# Designing a minibinder against a RelE/ParE family toxin

The target is a type II toxin-antitoxin system RelE/ParE family toxin from unclassified Parabacteroides.

Target sequence: MEERRIIWLPRAIEDVEEHCAFLAEVNEKRAEELFNLFFSVTDILISHPYIGAKESFLLDFSACYRYLVVWNNYKIIYEVTKEVIFIHTVWDCRKNPLEITVL

Starting binder: DEEEELEEVIREALRRVARFFEEKSDSGDDGVVEVAEFVHDQVRELKRRLQELGADNITVFRILLQFIREFLEAFNEFRRR

Modelled complex:
């Protein structure tokens, strides 16, 4: 159980590309830092899968969703299963919070 | 030249993406987990190859982002079928 794999689902990969491409238009060095940080932060979940806070905006799912925050404004939404940690999406919290329920 | 070497590494990676989706189409397997694992492995290997060629961090970032964008485009095309 301690050797779960991390799998970035295609939606999360798309979110990372979108956030980093947008930031790169104004600060490419910061965009590169953000890109690497998304992956290094989630590697912590291998040893500490439940360190993230529970995600309340996805209550219509029965699964146990948790999140990590990067730079105070990116929420990495993840799910812990027996063998895998799925990274589902990366949400920019500076967007309207009411829109999260439409994802 | 160095730029041409980097471009060939990208082209090789994208050919592997095309082959991957062609093989999935032939087998009828549309599993999302296998797709996610494939892209993760390709991104890691591409990063390693670029660093071996001496690409700086910004160049590696640009190439990885381009690869991910093109991978997502190929995945979306595969899903439309």
């Amino acid at each position: 159980m301690e050797e779960r794999r991390i799998i970035w689902l295609p939606r999360a990969i798309e979110d990372v590309e979108e956030h980093c491409a947008f930031l790169a238009e104004v600060n490419e060095k910061r965009a590169e830092e953000l890109f690497n940080l998304f992956f290094s932060v989630t590697d912590i979940l291998i040893s500490h899968p439940y360190i993230g806070a529970k995600e309340s905006f996805l209550l219509d799912f029965s699964a146990c969703y948790r999140y990590l925050v990067v730079w105070n404004n990116y929420k990495i939404i993840y799910e812990v299963t027996k063998e895998v940690i799925f990274i589902h999406t990366v949400w920019d919290c500076r967007k309207n919070p009411l829109e999260i329920t439409v994802l | 030249d160095e730029e041409e070497e980097l471009e060939e590494v990208i082209r090789e990676a994208l050919r592997r993406v095309a082959r991957f989706f062609e093989e999935k189409s032939d087998s009828g397997d549309d599993g999302v987990v296998e797709v996610a694992e494939f892209v993760h492995d390709q991104v890691r290997e591409l990063k390693r190859r670029l660093q071996e060629l001496g690409a700086d961090n910004i160049t590696v970032f640009r190439i990885l982002l381009q690869f991910i964008r093109e991978f997502l485009e190929a995945f979306n095309e595969f899903r439309r079928r």

All structures and binding effects described here are inferred by computation, not observed in experiments.

## 1. V32I, A36V, I68V

In the starting binder, our first parent, Val32 touches target Pro10, Ala36 grazes Ile7, Trp8 and Leu9, and Ile68 meets Glu17 and Phe35. Predicted binding by this mutant falls far behind the parent's.

Ile32 keeps Pro10 and Val36 gains contacts, but Val68 loses Phe35 and binder Val33 leaves target Phe86. Added bulk at 36 may displace helix 2 while the smaller valine leaves a gap at 68.

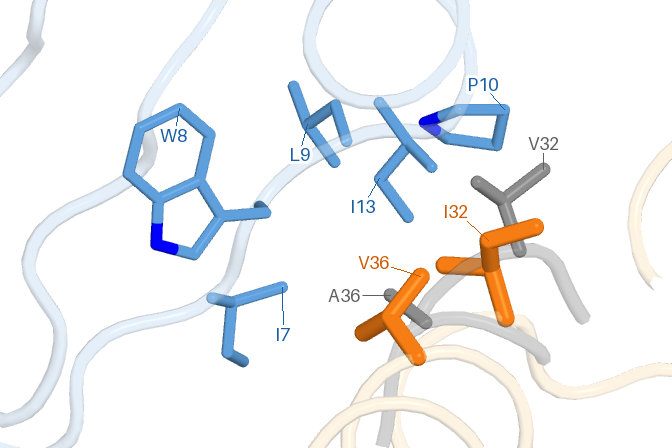
A36V and V32I near target Ile7 through Pro10 and Ile13, with old side chains gray, new ones orange and target residues blue. Only one of the repeated predictions is pictured each time, with dashes for its possible hydrogen bonds; the text counts only contacts that most of the models share.

## 2. A36S, I68L, F75Y

Alongside Ala36 and Ile68, this mutant changes binder Phe75, which rests on target Pro10. My read is a probable gain in affinity, making this the new parent.

Ser36 and the binder's unchanged His40 both hydrogen-bond to target Trp8's backbone. Leu68 adds target Ile13 to its contacts, and Tyr75 keeps Pro10. Both the hydrogen bonds and the fuller hydrophobic contact could contribute.

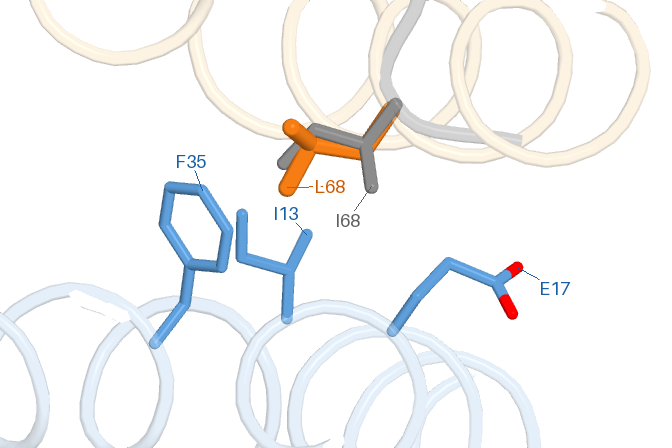
I68L beside target Ile13, Glu17 and Phe35.

## 3. D29Y, V32I, V43F

Binder Asp29, in a loop, and Val43, on helix 2, have no lasting target contacts; Val32 touches target Pro10. The mutant is likely on par with the parent, which stays.

Tyr29 finds no partner and Ile32 keeps Pro10. Phe43 reaches target Phe35 and Phe39, but binder His40 loses Trp8, so a gain and a loss may cancel.

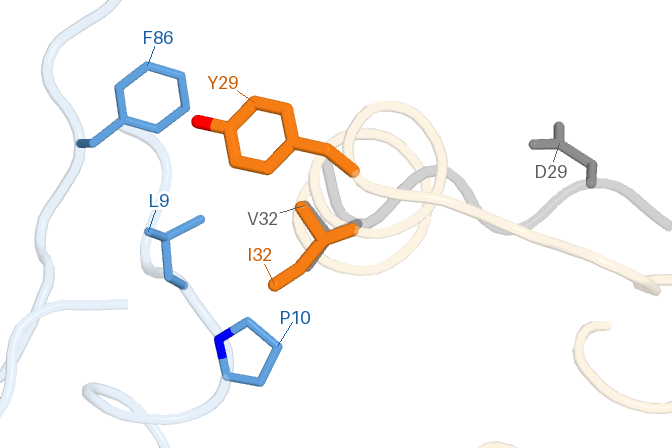
V32I and D29Y, shown with target Leu9, Pro10 and Phe86.

## 4. E37T, R69E, L72Q

Binder Glu37 forms a salt bridge with target Arg5 and touches Ile7, Arg69 lies against Glu17, and Leu72 covers Ile13, Glu14 and Glu17. This mutant should bind less avidly than the parent.

Thr37 loses the bridge, Glu69 brings negative charge near target Glu17, and Gln72 retains only Glu14. Binder His40 also loses its contacts. Poorer charge matching and reduced hydrophobic burial are both plausible costs.

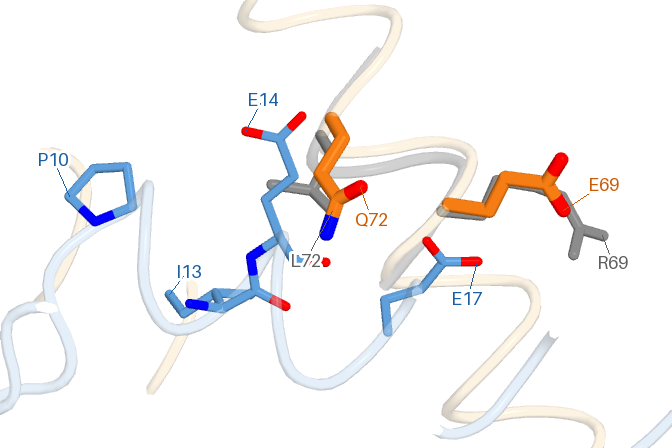
L72Q and R69E near target Pro10, Ile13, Glu14 and Glu17.

## 5. H40G, V43F, I58L

Binder His40 contacts target Ile7 and Trp8, Val43 has no regular partner, and Ile58 touches Glu28 and Glu32. Modelled binding surpasses the parent's, and all three mutations carry forward into a new parent.

Gly40 gives up the histidine's contacts, Leu58 keeps the isoleucine's, and Phe43 joins target Phe35 and Phe39. Binder Ser36 trades its hydrogen bond for contact with target Leu9. V43F also appeared in the neutral mutant 3, so its aromatic contacts may pay off only with histidine removed or leucine at 58.

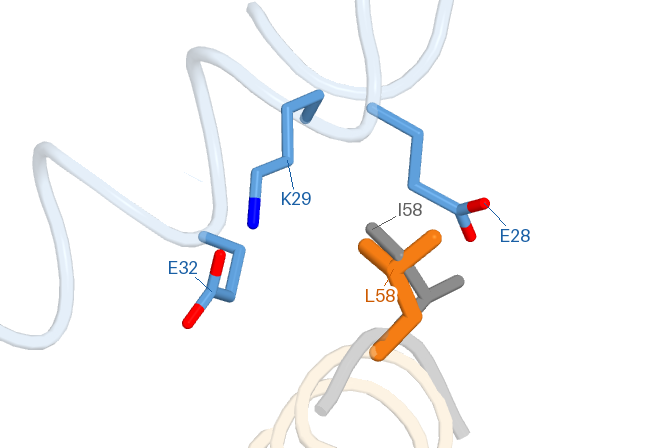
I58L beside target Glu28, Lys29 and Glu32.

## 6. S36A, E45A, L68F

Binder Ser36 touches target Leu9, Glu45 has no lasting contact, and Leu68 meets Ile13 and Phe35. I expect no real difference in affinity, and the parent stays.

Ala36 keeps Leu9, Ala45 remains uninvolved, and Phe68 adds target Glu17 and Phe39. Position 68 apparently has room for a ring, though the extra contact brings no evident benefit.

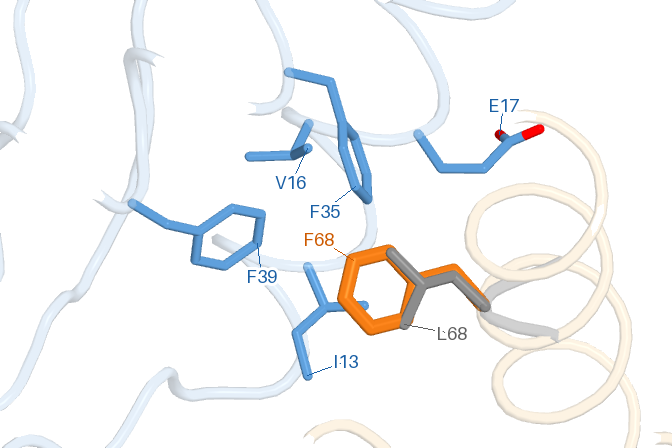
L68F among target Ile13, Val16, Glu17, Phe35 and Phe39.

## 7. S36W, F61V, L72R

Binder Phe61 nestles among target Cys20, Glu28, Ala31, Glu32 and Phe35, while Ser36 touches Leu9 and Leu72 reaches Ile13. The mutant is likely a far poorer binder than the parent.

No reliable bound arrangement emerges, so explanations are tentative. Tryptophan may crowd position 36, valine may underfill the site at 61, and arginine puts charge beside a hydrophobic residue.

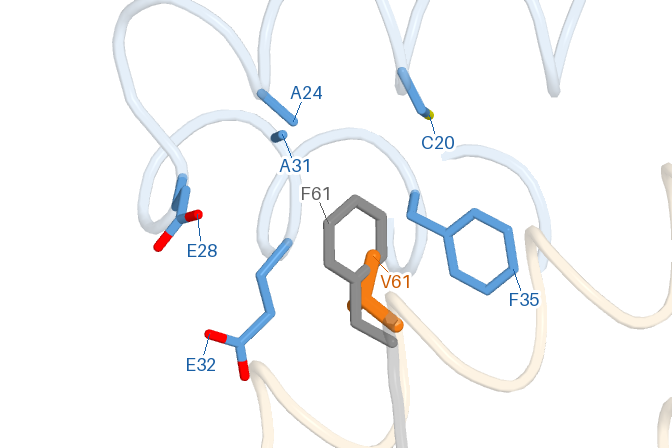
F61V with target Cys20, Ala24, Glu28, Ala31, Glu32 and Phe35.

## 8. D30A, S36A, L58Q

Binder Asp30 is a loop residue without lasting contacts, Ser36 touches target Leu9, and Leu58 lies against Glu28 and Glu32. The mutant should bind about as avidly as the parent, which is retained.

Ala30 stays uninvolved and Ala36 again keeps Leu9, suggesting that the serine hydroxyl is dispensable here. Gln58 loses Glu32 but hydrogen-bonds to Glu28, perhaps an even trade on this acidic surface.

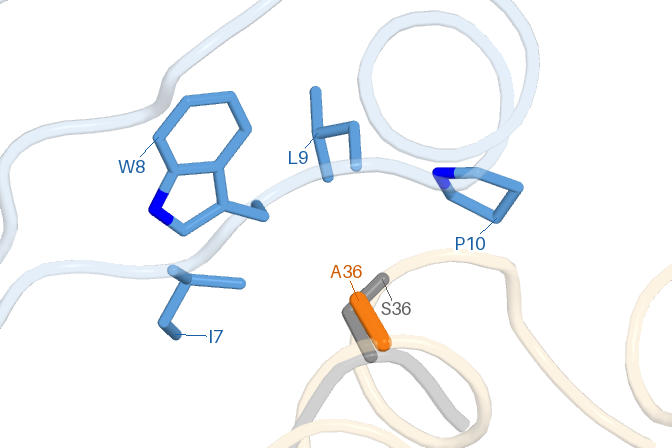
S36A beside target Ile7, Trp8, Leu9 and Pro10.

## 9. V33W, F61R, R62Y

Binder Val33 touches target Phe86, Phe61 sits between Cys20 and Phe35, and Arg62 forms a salt bridge with Glu28. Predicted binding trails the parent's by a wide margin.

The mutant cannot be placed with confidence. Despite nearby glutamates, arginine at 61 probably suits that partly hydrophobic site poorly. Tyrosine cannot preserve the salt bridge, and tryptophan may crowd position 33.

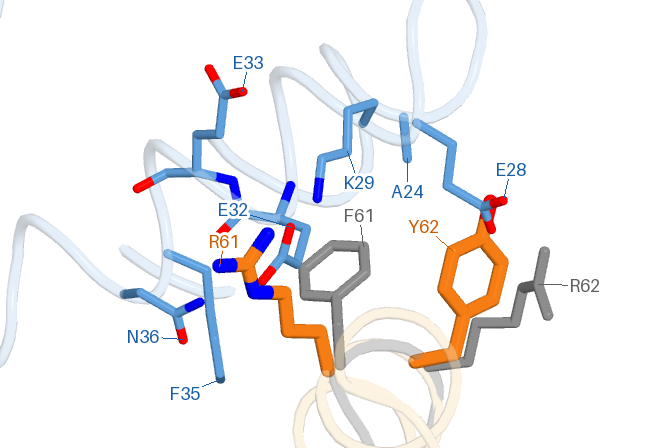
F61R and R62Y overlaid on the parent's pose, near target Glu28, Glu32 and Phe35.

## 10. V32K, R62N, L72K

Binder Val32 touches target Pro10, Arg62 pairs with Glu28, and Leu72 spans Ile13, Glu14 and Glu17. I read this one as a probable loss in affinity.

Lys32 keeps Pro10, and Asn62 offers Glu28 only a neutral hydrogen bond. Lys72 forms salt bridges with target Glu17 and Glu18 but leaves Ile13. Exposed salt bridges compete with water and may not repay these losses.

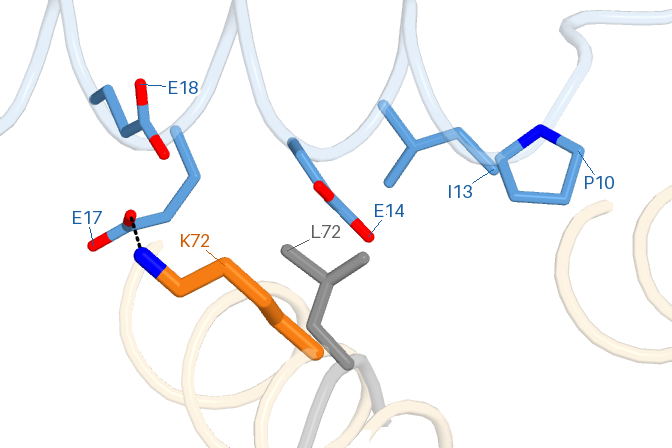
L72K near target Pro10, Ile13, Glu14, Glu17 and Glu18.

## 11. V33F, S36N, L72S

Binder Val33 meets target Phe86, Ser36 meets Leu9, and Leu72 reaches Ile13, Glu14 and Glu17. The result is likely a much weaker binder than the parent.

Phe33 keeps Phe86 and Asn36 adds Ile7, but binder Val32 loses Pro10 and Glu37 loses Ile7. Ser72 retains only Glu14. Larger side chains may shift helix 2 while serine uncovers target Ile13.

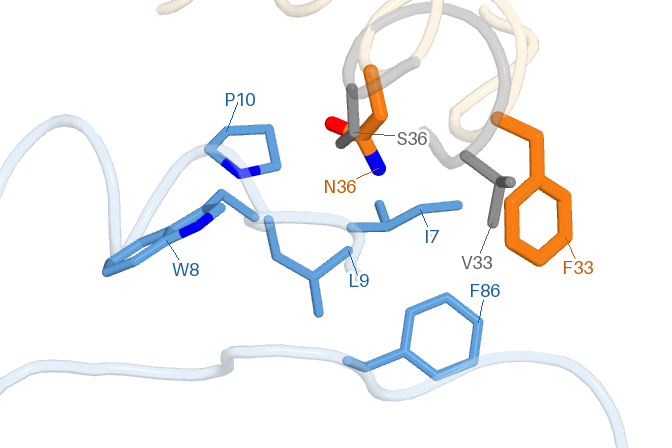
S36N and V33F beside target Ile7 through Pro10 and Phe86.

## 12. F61L, L64Y, L68V

Binder Phe61, Leu64 and Leu68, on successive turns of helix 3, all touch target Phe35. This mutant should bind far less avidly than the parent.

Leu61 loses target Cys20 and Glu28, and Val68 misses Phe35, as in mutant 1. Tyr64 adds Val16 and Phe39, but binder Phe43 loses Phe39 and Leu65 loses Phe35. Hydrophobicity alone seems insufficient: the shapes must also fit together.

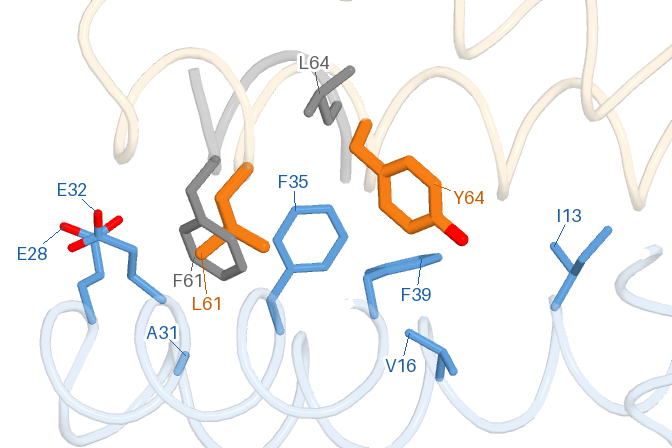
F61L and L64Y with target residues including Val16, Ala31, Phe35 and Phe39.

## 13. L58A, L65F, F71I

Binder Leu58 touches target Glu28 and Glu32, Leu65 contacts Glu17, Cys20, Ala21 and Phe35, and Phe71 skims Ile13. Computed binding falls well short of the parent's.

Ala58 only brushes Glu32, Ile71 loses contact, and Phe65 keeps the leucine's partners. Binder Phe61 loses Cys20 and Glu28, and Arg62 loses its salt bridge. Less support at 58 or more bulk at 65 may unsettle these neighbors.

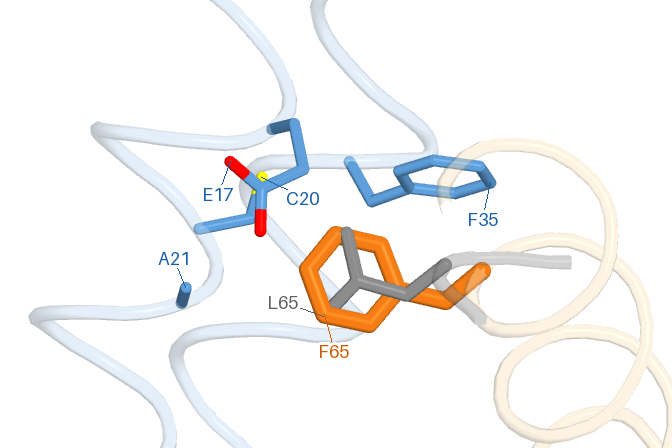
L65F beside target Glu17, Cys20, Ala21 and Phe35.

## 14. F61Y, L64V, L65F

Binder Phe61, Leu64 and Leu65 cluster around target Phe35, with Phe61 and Leu65 also sharing Cys20. My expectation is a large loss in affinity.

No dependable complex is predicted. Tyrosine may bury an unpaired hydroxyl, valine shortens the reach toward Phe35, and a ring at 65 may crowd the cluster.

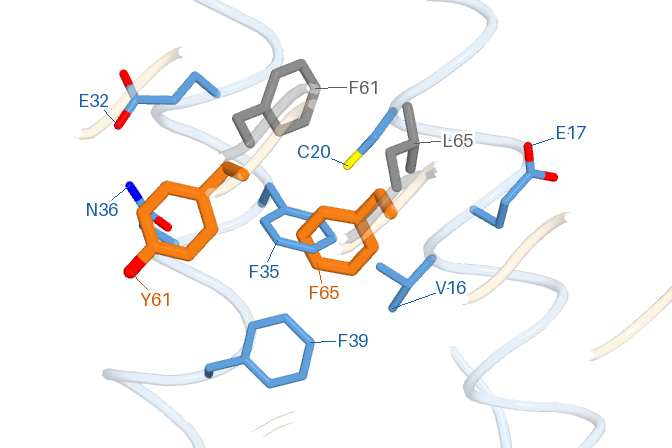
F61Y and L65F overlaid on the parent's pose, near target Glu17, Cys20, Glu32 and Phe35.

## 15. R62Q, L72A, Y75I

Binder Arg62 pairs with target Glu28, Leu72 covers Ile13, Glu14 and Glu17, and Tyr75 rests on Pro10. This is likely a far poorer binder than the parent.

Ile75 keeps Pro10, Gln62 substitutes a hydrogen bond for the salt bridge, and Ala72 reaches only Glu14. As in mutant 10, losing both the charge pair and the Ile13 contact may be costly.

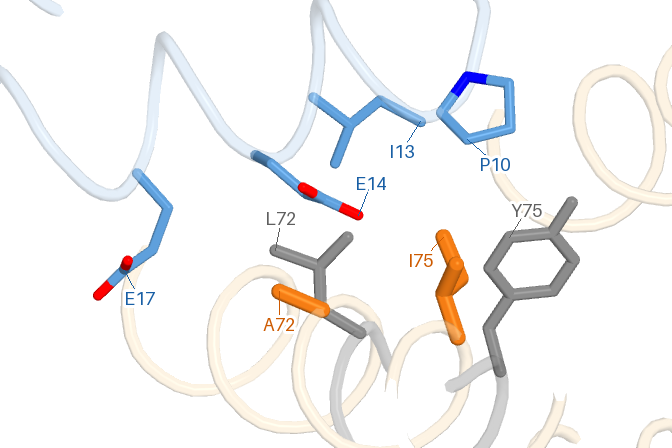
L72A and Y75I near target Pro10, Ile13, Glu14 and Glu17.

## 16. L58Y, F71M, L72S

Binder Leu58 touches target Glu28 and Glu32, while Phe71 grazes Ile13 and Leu72 contacts it. The mutant should hold the target less avidly than the parent does.

Tyr58 hydrogen-bonds to Glu28 but loses Glu32, and binder Phe61 loses Cys20 and Glu28. Neither Met71 nor Ser72 reaches Ile13. Since Gln58 made the same trade in a neutral mutant, the losses at 61 and 72 seem likelier causes.

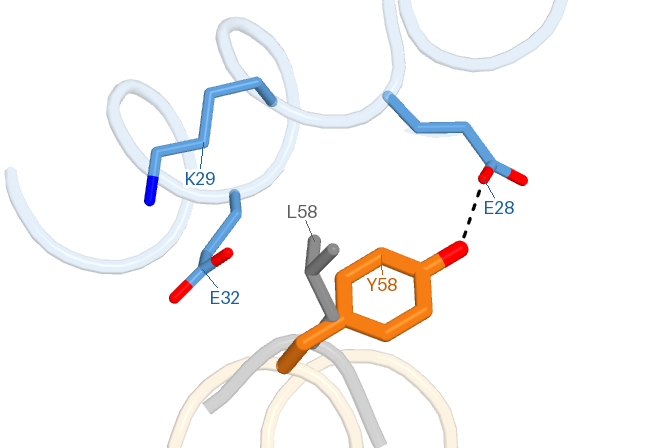
L58Y beside target Glu28, Lys29 and Glu32.

## 17. E37Y, N57I, L68I

Binder Glu37 pairs with target Arg5 and touches Ile7, Asn57 brushes Glu32, and Leu68 meets Ile13 and Phe35. Predicted binding lags far behind the parent's.

The bound geometry is too uncertain for contacts to explain this. The starting binder accommodated Ile68, so suspicion falls more on removing the charge at 37 or changing Asn57.

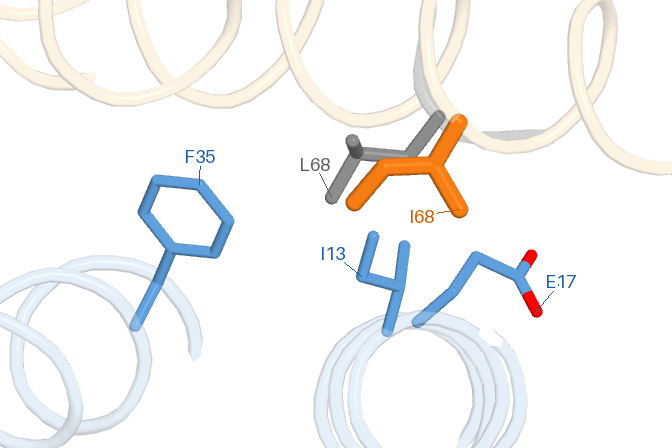
L68I beside target Ile13, Glu17 and Phe35.

## 18. E37D, F61P, L72R

Binder Glu37 reaches target Arg5, Phe61 occupies the site between Cys20 and Phe35, and Leu72 covers Ile13. I would expect a steep drop in affinity.

No trustworthy placement is found. Proline removes the aromatic ring and may distort helix 3, aspartate shortens the reach toward Arg5, and arginine again replaces a hydrophobic contact.

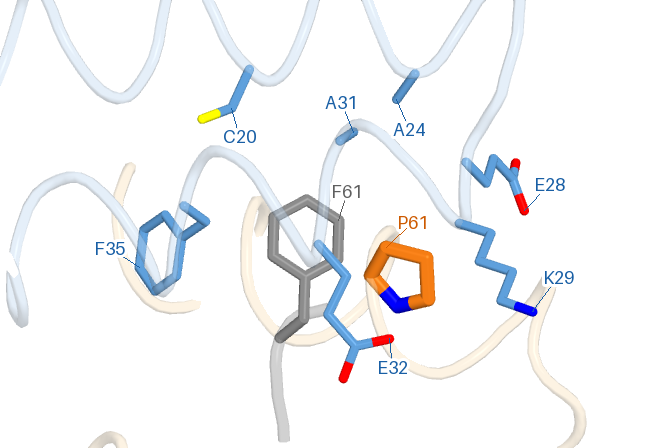
F61P with target residues including Cys20, Glu28, Ala31, Glu32 and Phe35.

## 19. L58W, L68Q, L72S

Binder Leu58 lies against target Glu28 and Glu32, while Leu68 and Leu72 share Ile13. The mutant is likely much weaker at binding than the parent.

Its position on the target is unresolved. Polar side chains at both 68 and 72 probably strip hydrophobic cover from Ile13, and tryptophan may be too bulky at 58.

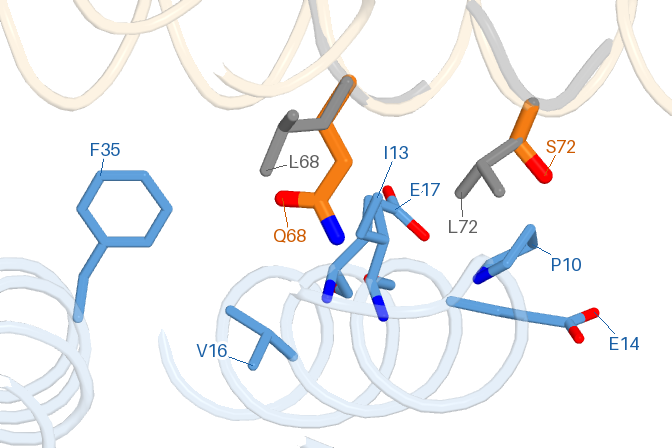
L72S and L68Q overlaid on the parent's pose, near target Ile13, Glu14, Glu17 and Phe35.

## The best design and what the target wants

Mutant 5 is the best overall, carrying A36S, H40G, V43F, I58L, I68L and F75Y. It has a confidently modelled interface and is predicted to bind better than the starting design.

Final binder: DEEEELEEVIREALRRVARFFEEKSDSGDDGVVEVSEFVGDQFRELKRRLQELGADNLTVFRILLQFLREFLEAYNEFRRR

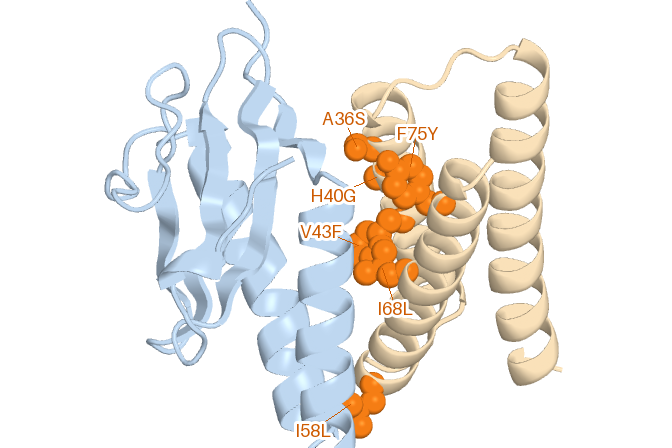
The final complex, with the target pale blue, the binder pale orange and side chains that differ from the start as orange spheres.

Mutations always came in groups, so individual preferences are inferences. The predictions favor a hydrophobic face on binder helix 3: Phe61 between target Cys20 and Phe35, Leu64 and Leu65 against Phe35, leucine or phenylalanine at 68, and Leu72 over Ile13. Every mutant replacing Phe61 or Leu72 fares worse. On helix 2, Phe43 extends this face toward target Phe39, in a design that also has Gly40.

Around that face, the predictions favor binder Glu37 opposite target Arg5, Arg62 opposite Glu28, and Arg69 near Glu17. Small residues suit position 36, either serine or alanine, and valine suits 33. Position 58 accepts leucine or glutamine, while Val32 and Tyr75 flank target Pro10.

The changes to avoid, according to these models, are added bulk at binder positions 33, 36 and 65, valine at 68, short or polar residues at 72, negative charge facing target Glu17, and any trade of the central hydrophobic fit for extra polar contacts.